Researcher: The target is the small ribosomal subunit protein bS20 from a Planctomycetota bacterium: MPNSASAKKRDRQNEKRRVRNKARKTELKTIAKKVERAINDGNRDEAEMLYRRYAKRLDQAQSCSVLHKNAANRHKSRMAGKLHASLQAS

The starting binder is a nanobody, numbered sequentially along its chain: QVQLVESGGGLVQAGDSLRLSCAASGRTDRIILMGWFRQAPGKERERVASIIISIDSIDYADSVKGRFTISRDNAKRTLYLQMNTLKPEDTAVYYCAAHVSSGPNYWGQGTQVTVSS

In silico complex, binder last:
Amino acid sequence: MPNSASAKKRDRQNEKRRVRNKARKTELKTIAKKVERAINDGNRDEAEMLYRRYAKRLDQAQSCSVLHKNAANRHKSRMAGKLHASLQAS
Amino acid sequence: QVQLVESGGGLVQAGDSLRLSCAASGRTDRIILMGWFRQAPGKERERVASIIISIDSIDYADSVKGRFTISRDNAKRTLYLQMNTLKPEDTAVYYCAAHVSSGPNYWGQGTQVTVSS
């Protein structure tokens, strides 16, 4: 009996969660690219603002168990390093 | 505008500690990043340590991790660099730098640190 009512409900809920988590990960990738682009363009004000948004979204993903704490911290540290380096370029 | 004045440099022996200070004045409310840089004779200027003010994110060059500590006192508008376990390789002119929102980077005039064997 592979498709009891409980199993079908569980399958639908799993698919909704999977799609939601994928969307969250995609948003993180999109923001990360925007931060990197702002840094590369020399727009440090925008880069700093976008970094704050990125860090907030990483914290939210950690709270929702989309990301492990160590992964969220690594992403924050790596991107912050790029922003720190932009000061030297001027 | 922003003015940065470094102090605390000097001649010390290897293993000693020094604390550098950078006093910021002017429109410091728009500073978003601050950092310490150094330039040894014949070498390119390198970043030593920096902080993103709004989030207190700190980054260190690998060569100084564990030995140097950046900190700041917001009330005094002062950035510090505590330098422990100094090595002859740390000999350089040390500069304070600040990036101002929608503006240029500002640099101090530098302070000499000399570490003898």

Where does it sit?

Modeller: On a largely helical surface that includes target R44, D45, E48, Y51 and R52, along with L83, H84 and the tail from L87 onward. Every structure and every gain, loss or tie here is a computational estimate, with nothing measured. Each variant is compared with the reference, the best design so far.

Researcher: Take S102K with N105Q in CDR3. S102 hydrogen-bonds to target D45, while N105 bonds to target R44 and the L87 backbone and touches S90.

Modeller: This variant scores above the start and becomes the reference. K102 keeps the backbone bond to D45 and rests against it. Q105 lies along target L87 and Q88, bonding to the Q88 backbone, and binder F37 and W107 gain contact with target A89. Glutamine's extra reach may suit the tail, though either change could be responsible.

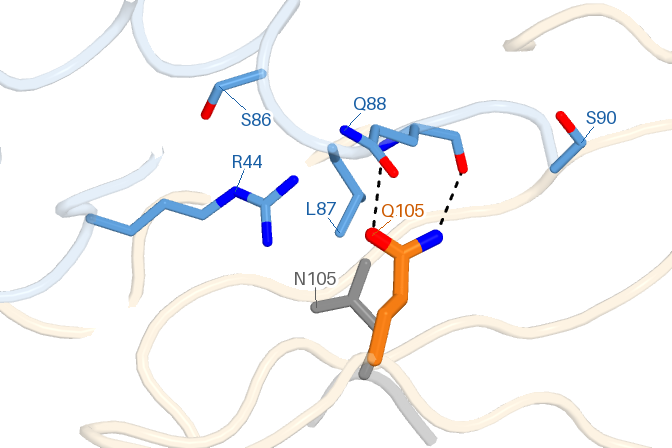
N105Q beside target R44, L87, Q88 and S90, with the old side chain gray, the new one orange and target residues blue. Each close-up shows one of several predicted models, with close polar atoms joined by dashes; the text goes by what most predictions agree on, which may be fewer bonds.

Researcher: What about I51V and I52E in CDR2? Binder I51 only grazes target H84, whereas I52 sits against L83 and H84.

Modeller: The predicted effect is strongly negative, and the binder cannot be placed reliably. A likely cause is the cost of burying glutamate's charge against target L83.

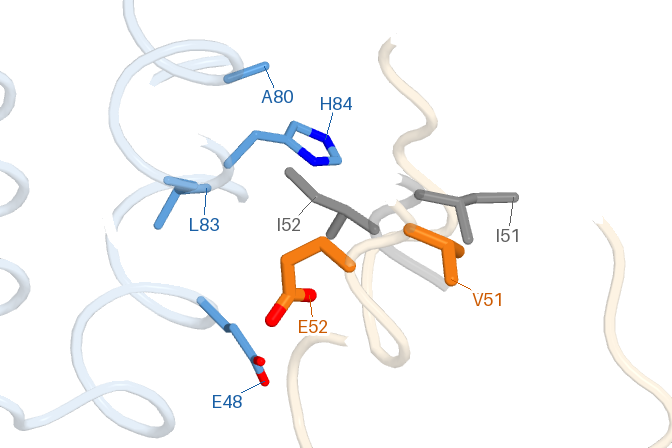
I52E and I51V near target E48, L83 and H84.

Researcher: In CDR1, I32 touches target R44 and L33 touches target L87. How do I32Y and L33W fare?

Modeller: They score far below the reference, with no dependable binding position. Two large aromatic rings may need more room than these aliphatic side chains occupy.

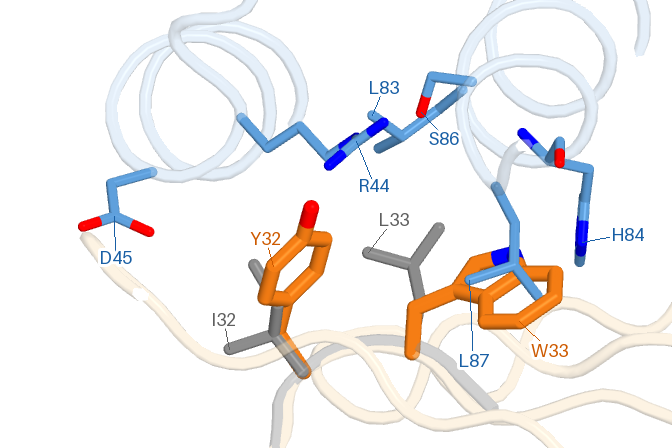
I32Y and L33W laid onto the earlier pose, near target R44, L83 and L87.

Researcher: And L33Y with I52N, replacing the leucine on target L87 and the isoleucine on target L83 and H84?

Modeller: Predicted binding is much weaker, and the placement is uncertain. Tyrosine adds bulk and asparagine brings polarity to a greasy contact, so either could be at fault.

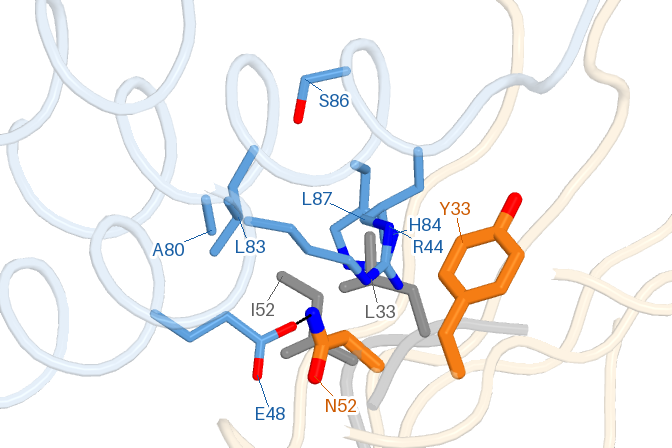
L33Y and I52N near target L83, H84 and L87.

Researcher: Consider G35A and S57P. Binder G35 brushes target L87, and S57 bonds to target H84 through both backbone and side chain.

Modeller: The pair scores well below the reference and yields no trustworthy complex. Proline has neither a backbone NH nor a polar side chain, which probably undermines the bonding to H84. Alanine might also crowd position 35.

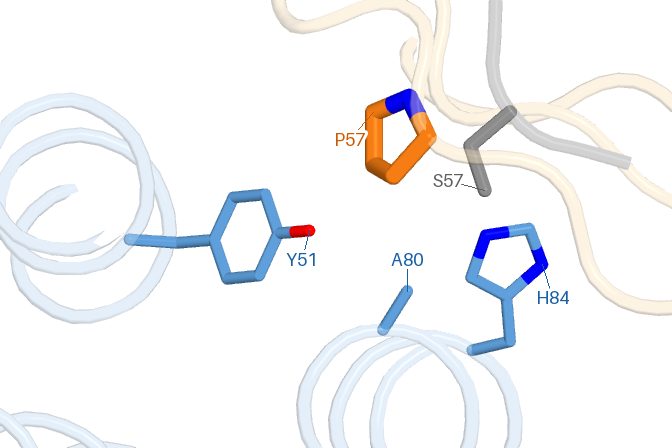
S57P near target Y51, A80 and H84.

Researcher: Then S57N with I58L? Binder S57 has those bonds to target H84, which I58 hardly reaches.

Modeller: Predicted binding is much stronger, making this the reference. N57 preserves both kinds of bond, and L58 stays peripheral. The binder's I31 backbone now bonds to target R44, S54 trades target E48 for R44, and I52 reaches target I39, while I32 loses its contact with R44 and H99 its bond. The gain may come from this resettling, as the local contacts don't explain it.

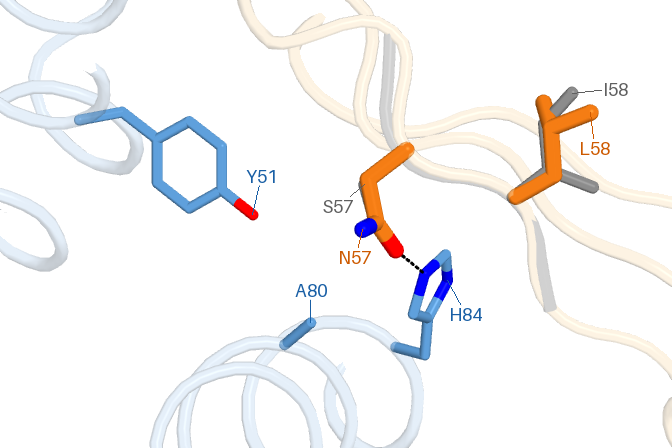
S57N and I58L near target Y51 and H84, with the old binder laid onto the new pose.

Researcher: What happens with D29G, G35D and K102H? Binder D29 skims target R44, G35 skims L87, and K102 now rests on target D41.

Modeller: The predicted effect is heavily negative, with no credible docking. Aspartate at 35 puts a charge near hydrophobic L87 where there was no side chain, a plausible problem, though the other changes may contribute.

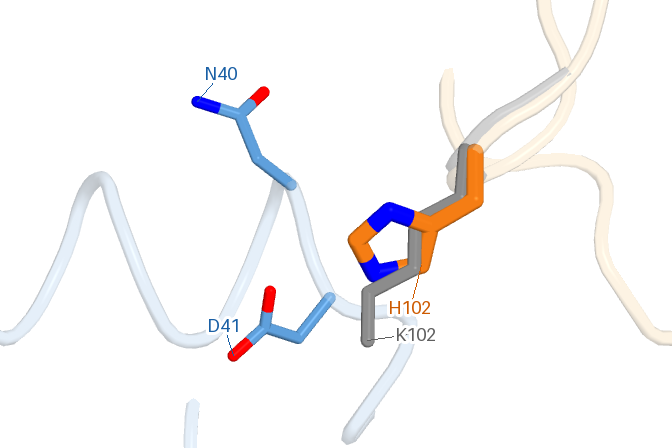
K102H laid onto the earlier pose, near target N40 and D41.

Researcher: How about I32V and L33I? Binder I32 lightly meets target I39, N40 and G42, and L33 lies against target H84 and L87.

Modeller: This scores far below the reference. The pose shifts: V32 meets target E48, I33 keeps only L87, and binder I31 loses its bond to target R44. Isoleucine branches closer to the backbone than leucine, which may spoil the fit, but valine could matter too.

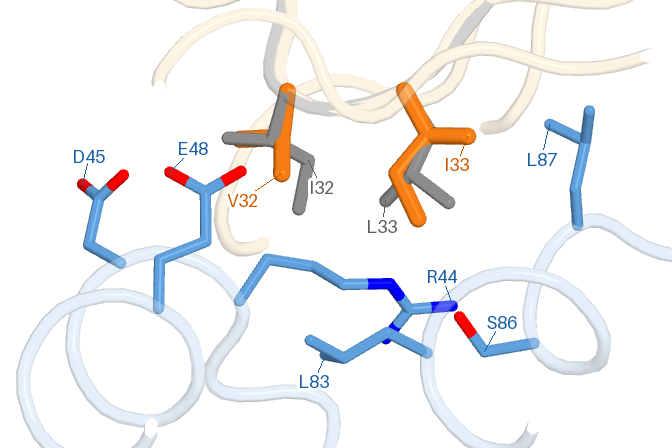
L33I and I32V near target R44, E48 and L87, with the old binder laid onto the new pose.

Researcher: Suppose I32V, at that same light contact, comes with S54G, whose serine touches target R44.

Modeller: Predicted binding is far weaker. V32 meets R44, G54 only grazes target E48 and R52, and binder S101 loses its bond to the target D41 backbone. The shared I32V is a suspect, though it never appears alone.

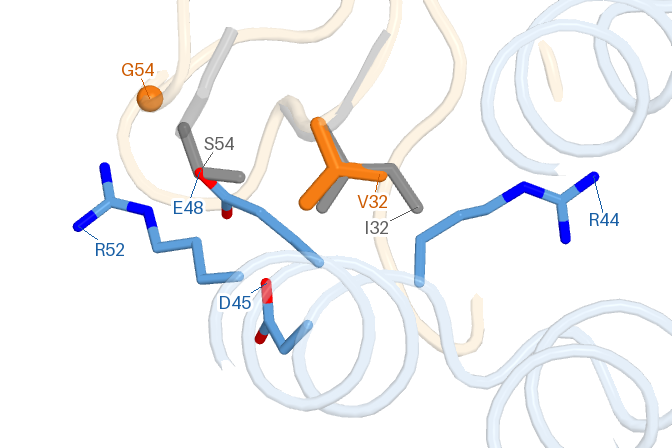
S54G and I32V near target R44, E48 and R52, with the old binder laid onto the new pose.

Researcher: And S54G with H99L and V100I? Binder S54 touches target R44, H99 scarcely reaches target L87, and V100 has no steady partner.

Modeller: The predicted effect is positive, and this becomes the reference. The G54 backbone bonds to target R52, L99 nestles against target R44, S86 and L87, and the I100 backbone bonds to R44. Binder L33 gains target L83, while I31's bond to R44 and contacts with target I39 disappear. Leucine plausibly fills a nonpolar gap better than histidine. S54G also appears in a losing variant, so its value seems to depend on context.

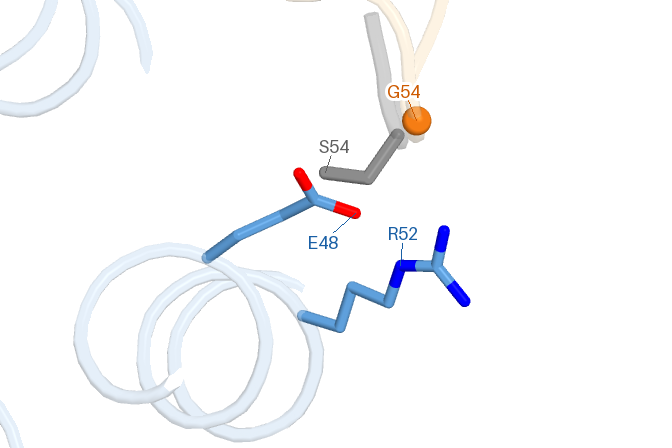
S54G near target E48 and R52, with the old binder laid onto the new pose.

Researcher: What do I52D and A97P do? Binder I52 covers target L83 and H84, and A97 just brushes target L87.

Modeller: They score far below the reference, leaving the binder's position unresolved. Aspartate repeats the likely problem of charge against L83, and proline may distort the strand entering CDR3.

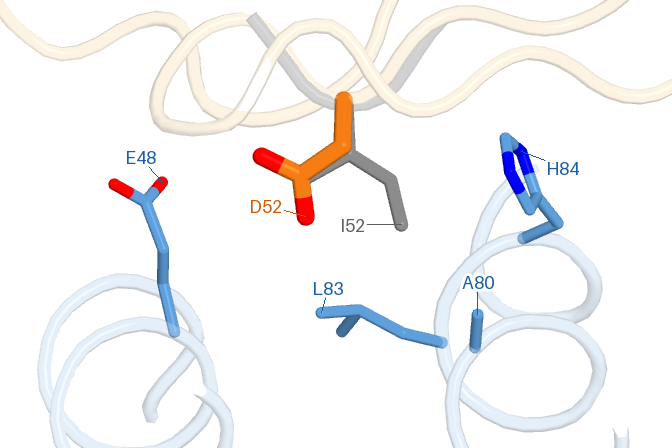
I52D laid onto the earlier pose, near target E48, L83 and H84.

Researcher: Take I55L and N57G. Binder I55 spans target E48, Y51 and R52, and N57 bonds to target H84.

Modeller: The predicted effect is sharply negative. L55 retains Y51 and R52 but loses E48, and G57 keeps only the backbone bond. Binder I100 and S101 also lose their bonds to target R44, suggesting that a looser CDR2 unsettles CDR3.

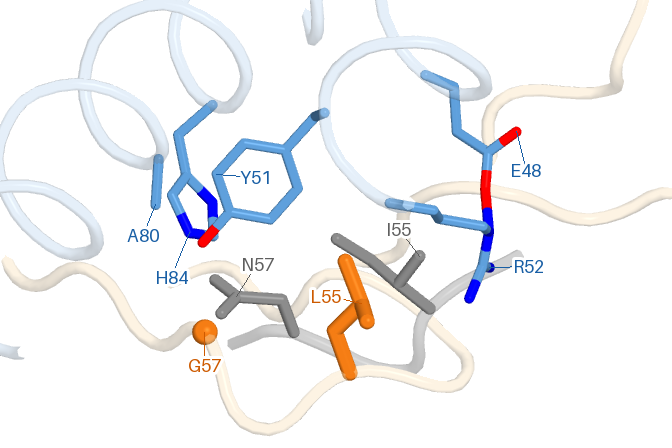
I55L and N57G near target E48, Y51, R52 and H84.

Researcher: What of I52V and L99F? Binder I52 contacts target L83 and H84, and L99 contacts target R44, S86 and L87.

Modeller: Predicted binding is much weaker, and no convincing arrangement emerges. Both changes stay hydrophobic, so shape probably matters: valine may leave a gap, or phenylalanine may overfill its space.

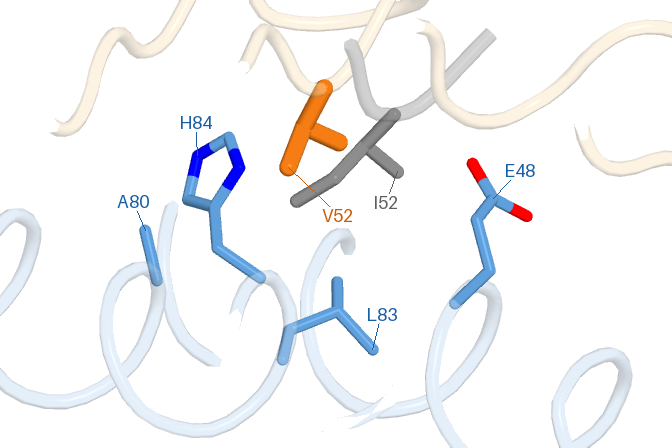
I52V near target A80, L83 and H84.

Researcher: And L33M with M34F? Binder L33 lies against target L83, H84 and L87, while M34 hardly meets L87.

Modeller: The variant scores about level, so the reference stays. M33 contacts target L83, S86 and L87, and F34 remains marginal. Binder S101 and K102 lose contacts with target N43, R44 and D45. Flexible methionine can probably adopt a leucine-like fit that aromatic or beta-branched residues cannot.

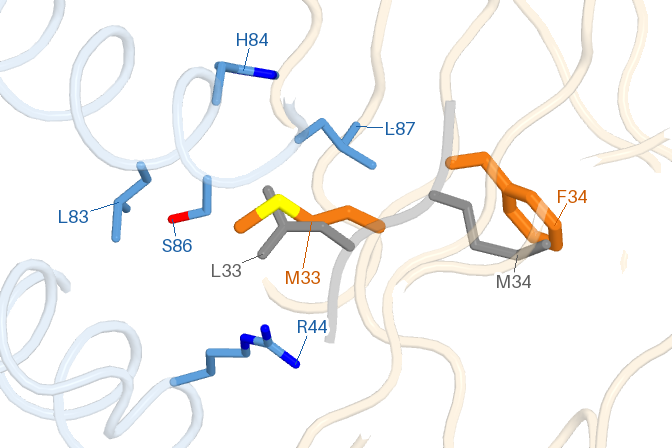
L33M and M34F near target L83, H84, S86 and L87.

Researcher: Consider L58P, K102D and Q105H. Binder L58 grazes target H84, K102 touches target N43, and Q105 rests on target L87 and bonds to the Q88 backbone.

Modeller: This scores far below the reference, without a reliable binding mode. Proline could disturb the strand beside binder N57, and aspartate brings negative charge toward target D41 and D45.

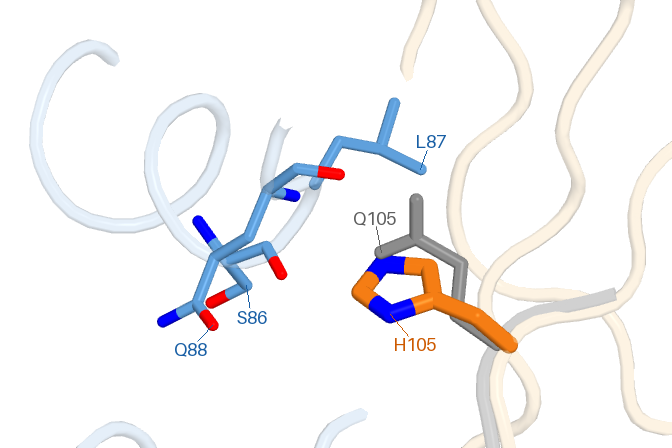
Q105H laid onto the earlier pose, near target S86, L87 and Q88.

Researcher: How about I55M and D59T? Binder I55 touches target E48, Y51 and R52, and D59 touches target H84.

Modeller: Predicted binding is far weaker. M55 keeps only Y51, while T59 still meets H84. Binder R47 gains a bond to the H84 backbone, but N57 loses its backbone bond to H84 and I100 its bond to target R44. As with leucine, methionine may lack isoleucine's compact fit here.

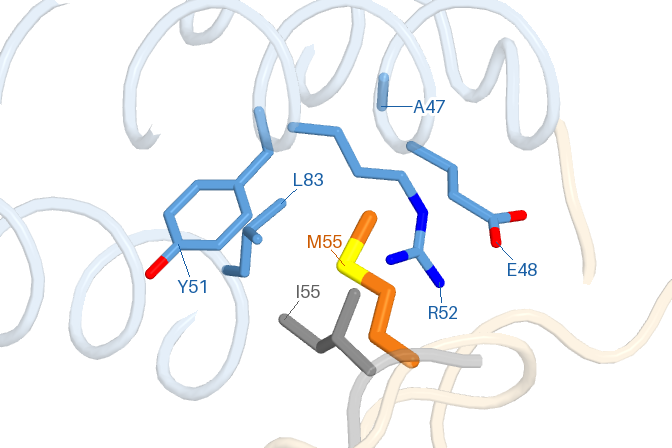
I55M near target E48, Y51 and R52.

Researcher: And K102V with Q105H, replacing the lysine on target N43 and the glutamine on target L87 and Q88?

Modeller: The predicted effect is strongly negative. V102 only skims target G42, and binder S101 loses its backbone bond to target R44. H105 bonds to the target S86 and Q88 backbones and touches L87 and Q88, so its contacts don't explain the drop. Losing lysine's reach and charge is a possible cause.

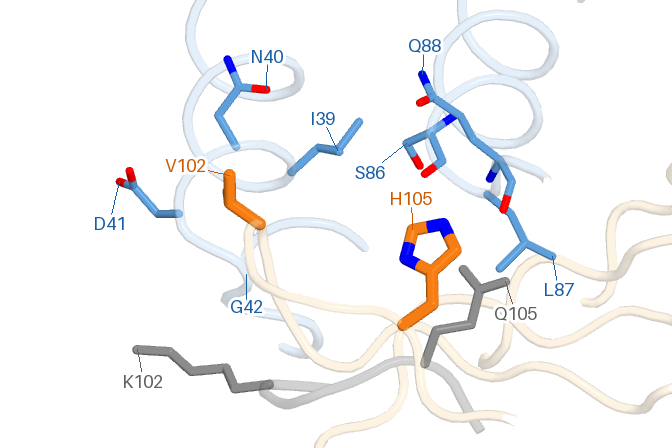
Q105H and K102V near target G42, S86, L87 and Q88.

Researcher: Which design is best overall?

Modeller: The one carrying S54G, S57N, I58L, H99L, V100I, S102K and N105Q: QVQLVESGGGLVQAGDSLRLSCAASGRTDRIILMGWFRQAPGKERERVASIIIGIDNLDYADSVKGRFTISRDNAKRTLYLQMNTLKPEDTAVYYCAALISKGPQYWGQGTQVTVSS

It scores far above the start, with a confidently predicted interface.

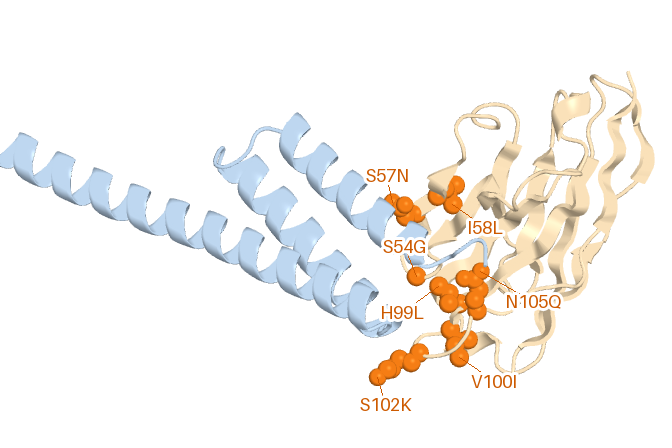
The final complex, with the target pale blue, the binder pale orange and side chains that differ from the start as orange spheres.

Researcher: So what does this target want from a binder?

Modeller: The predictions favor closely fitted aliphatic side chains around target L83, H84 and L87: leucine or methionine at binder 33, isoleucine at 52 and leucine at 99. They favor hydrogen bonds to H84 from binder S50 and N57, and isoleucine at 55 across target E48, Y51 and R52. Binder I32 and the CDR3 backbone hold target R44, with lysine at 102 nearby, while Q105, F37 and W107 cover the target's tail.

Since changes come in groups, individual blame is inferred. Still, the predictions argue against aromatic bulk at binder 32, 33 or 99, shortening 32 or 52, polar residues at 52, side chains at 35, and proline at 57, 58 or 97. Even swapping leucine and isoleucine deserves caution on this surface.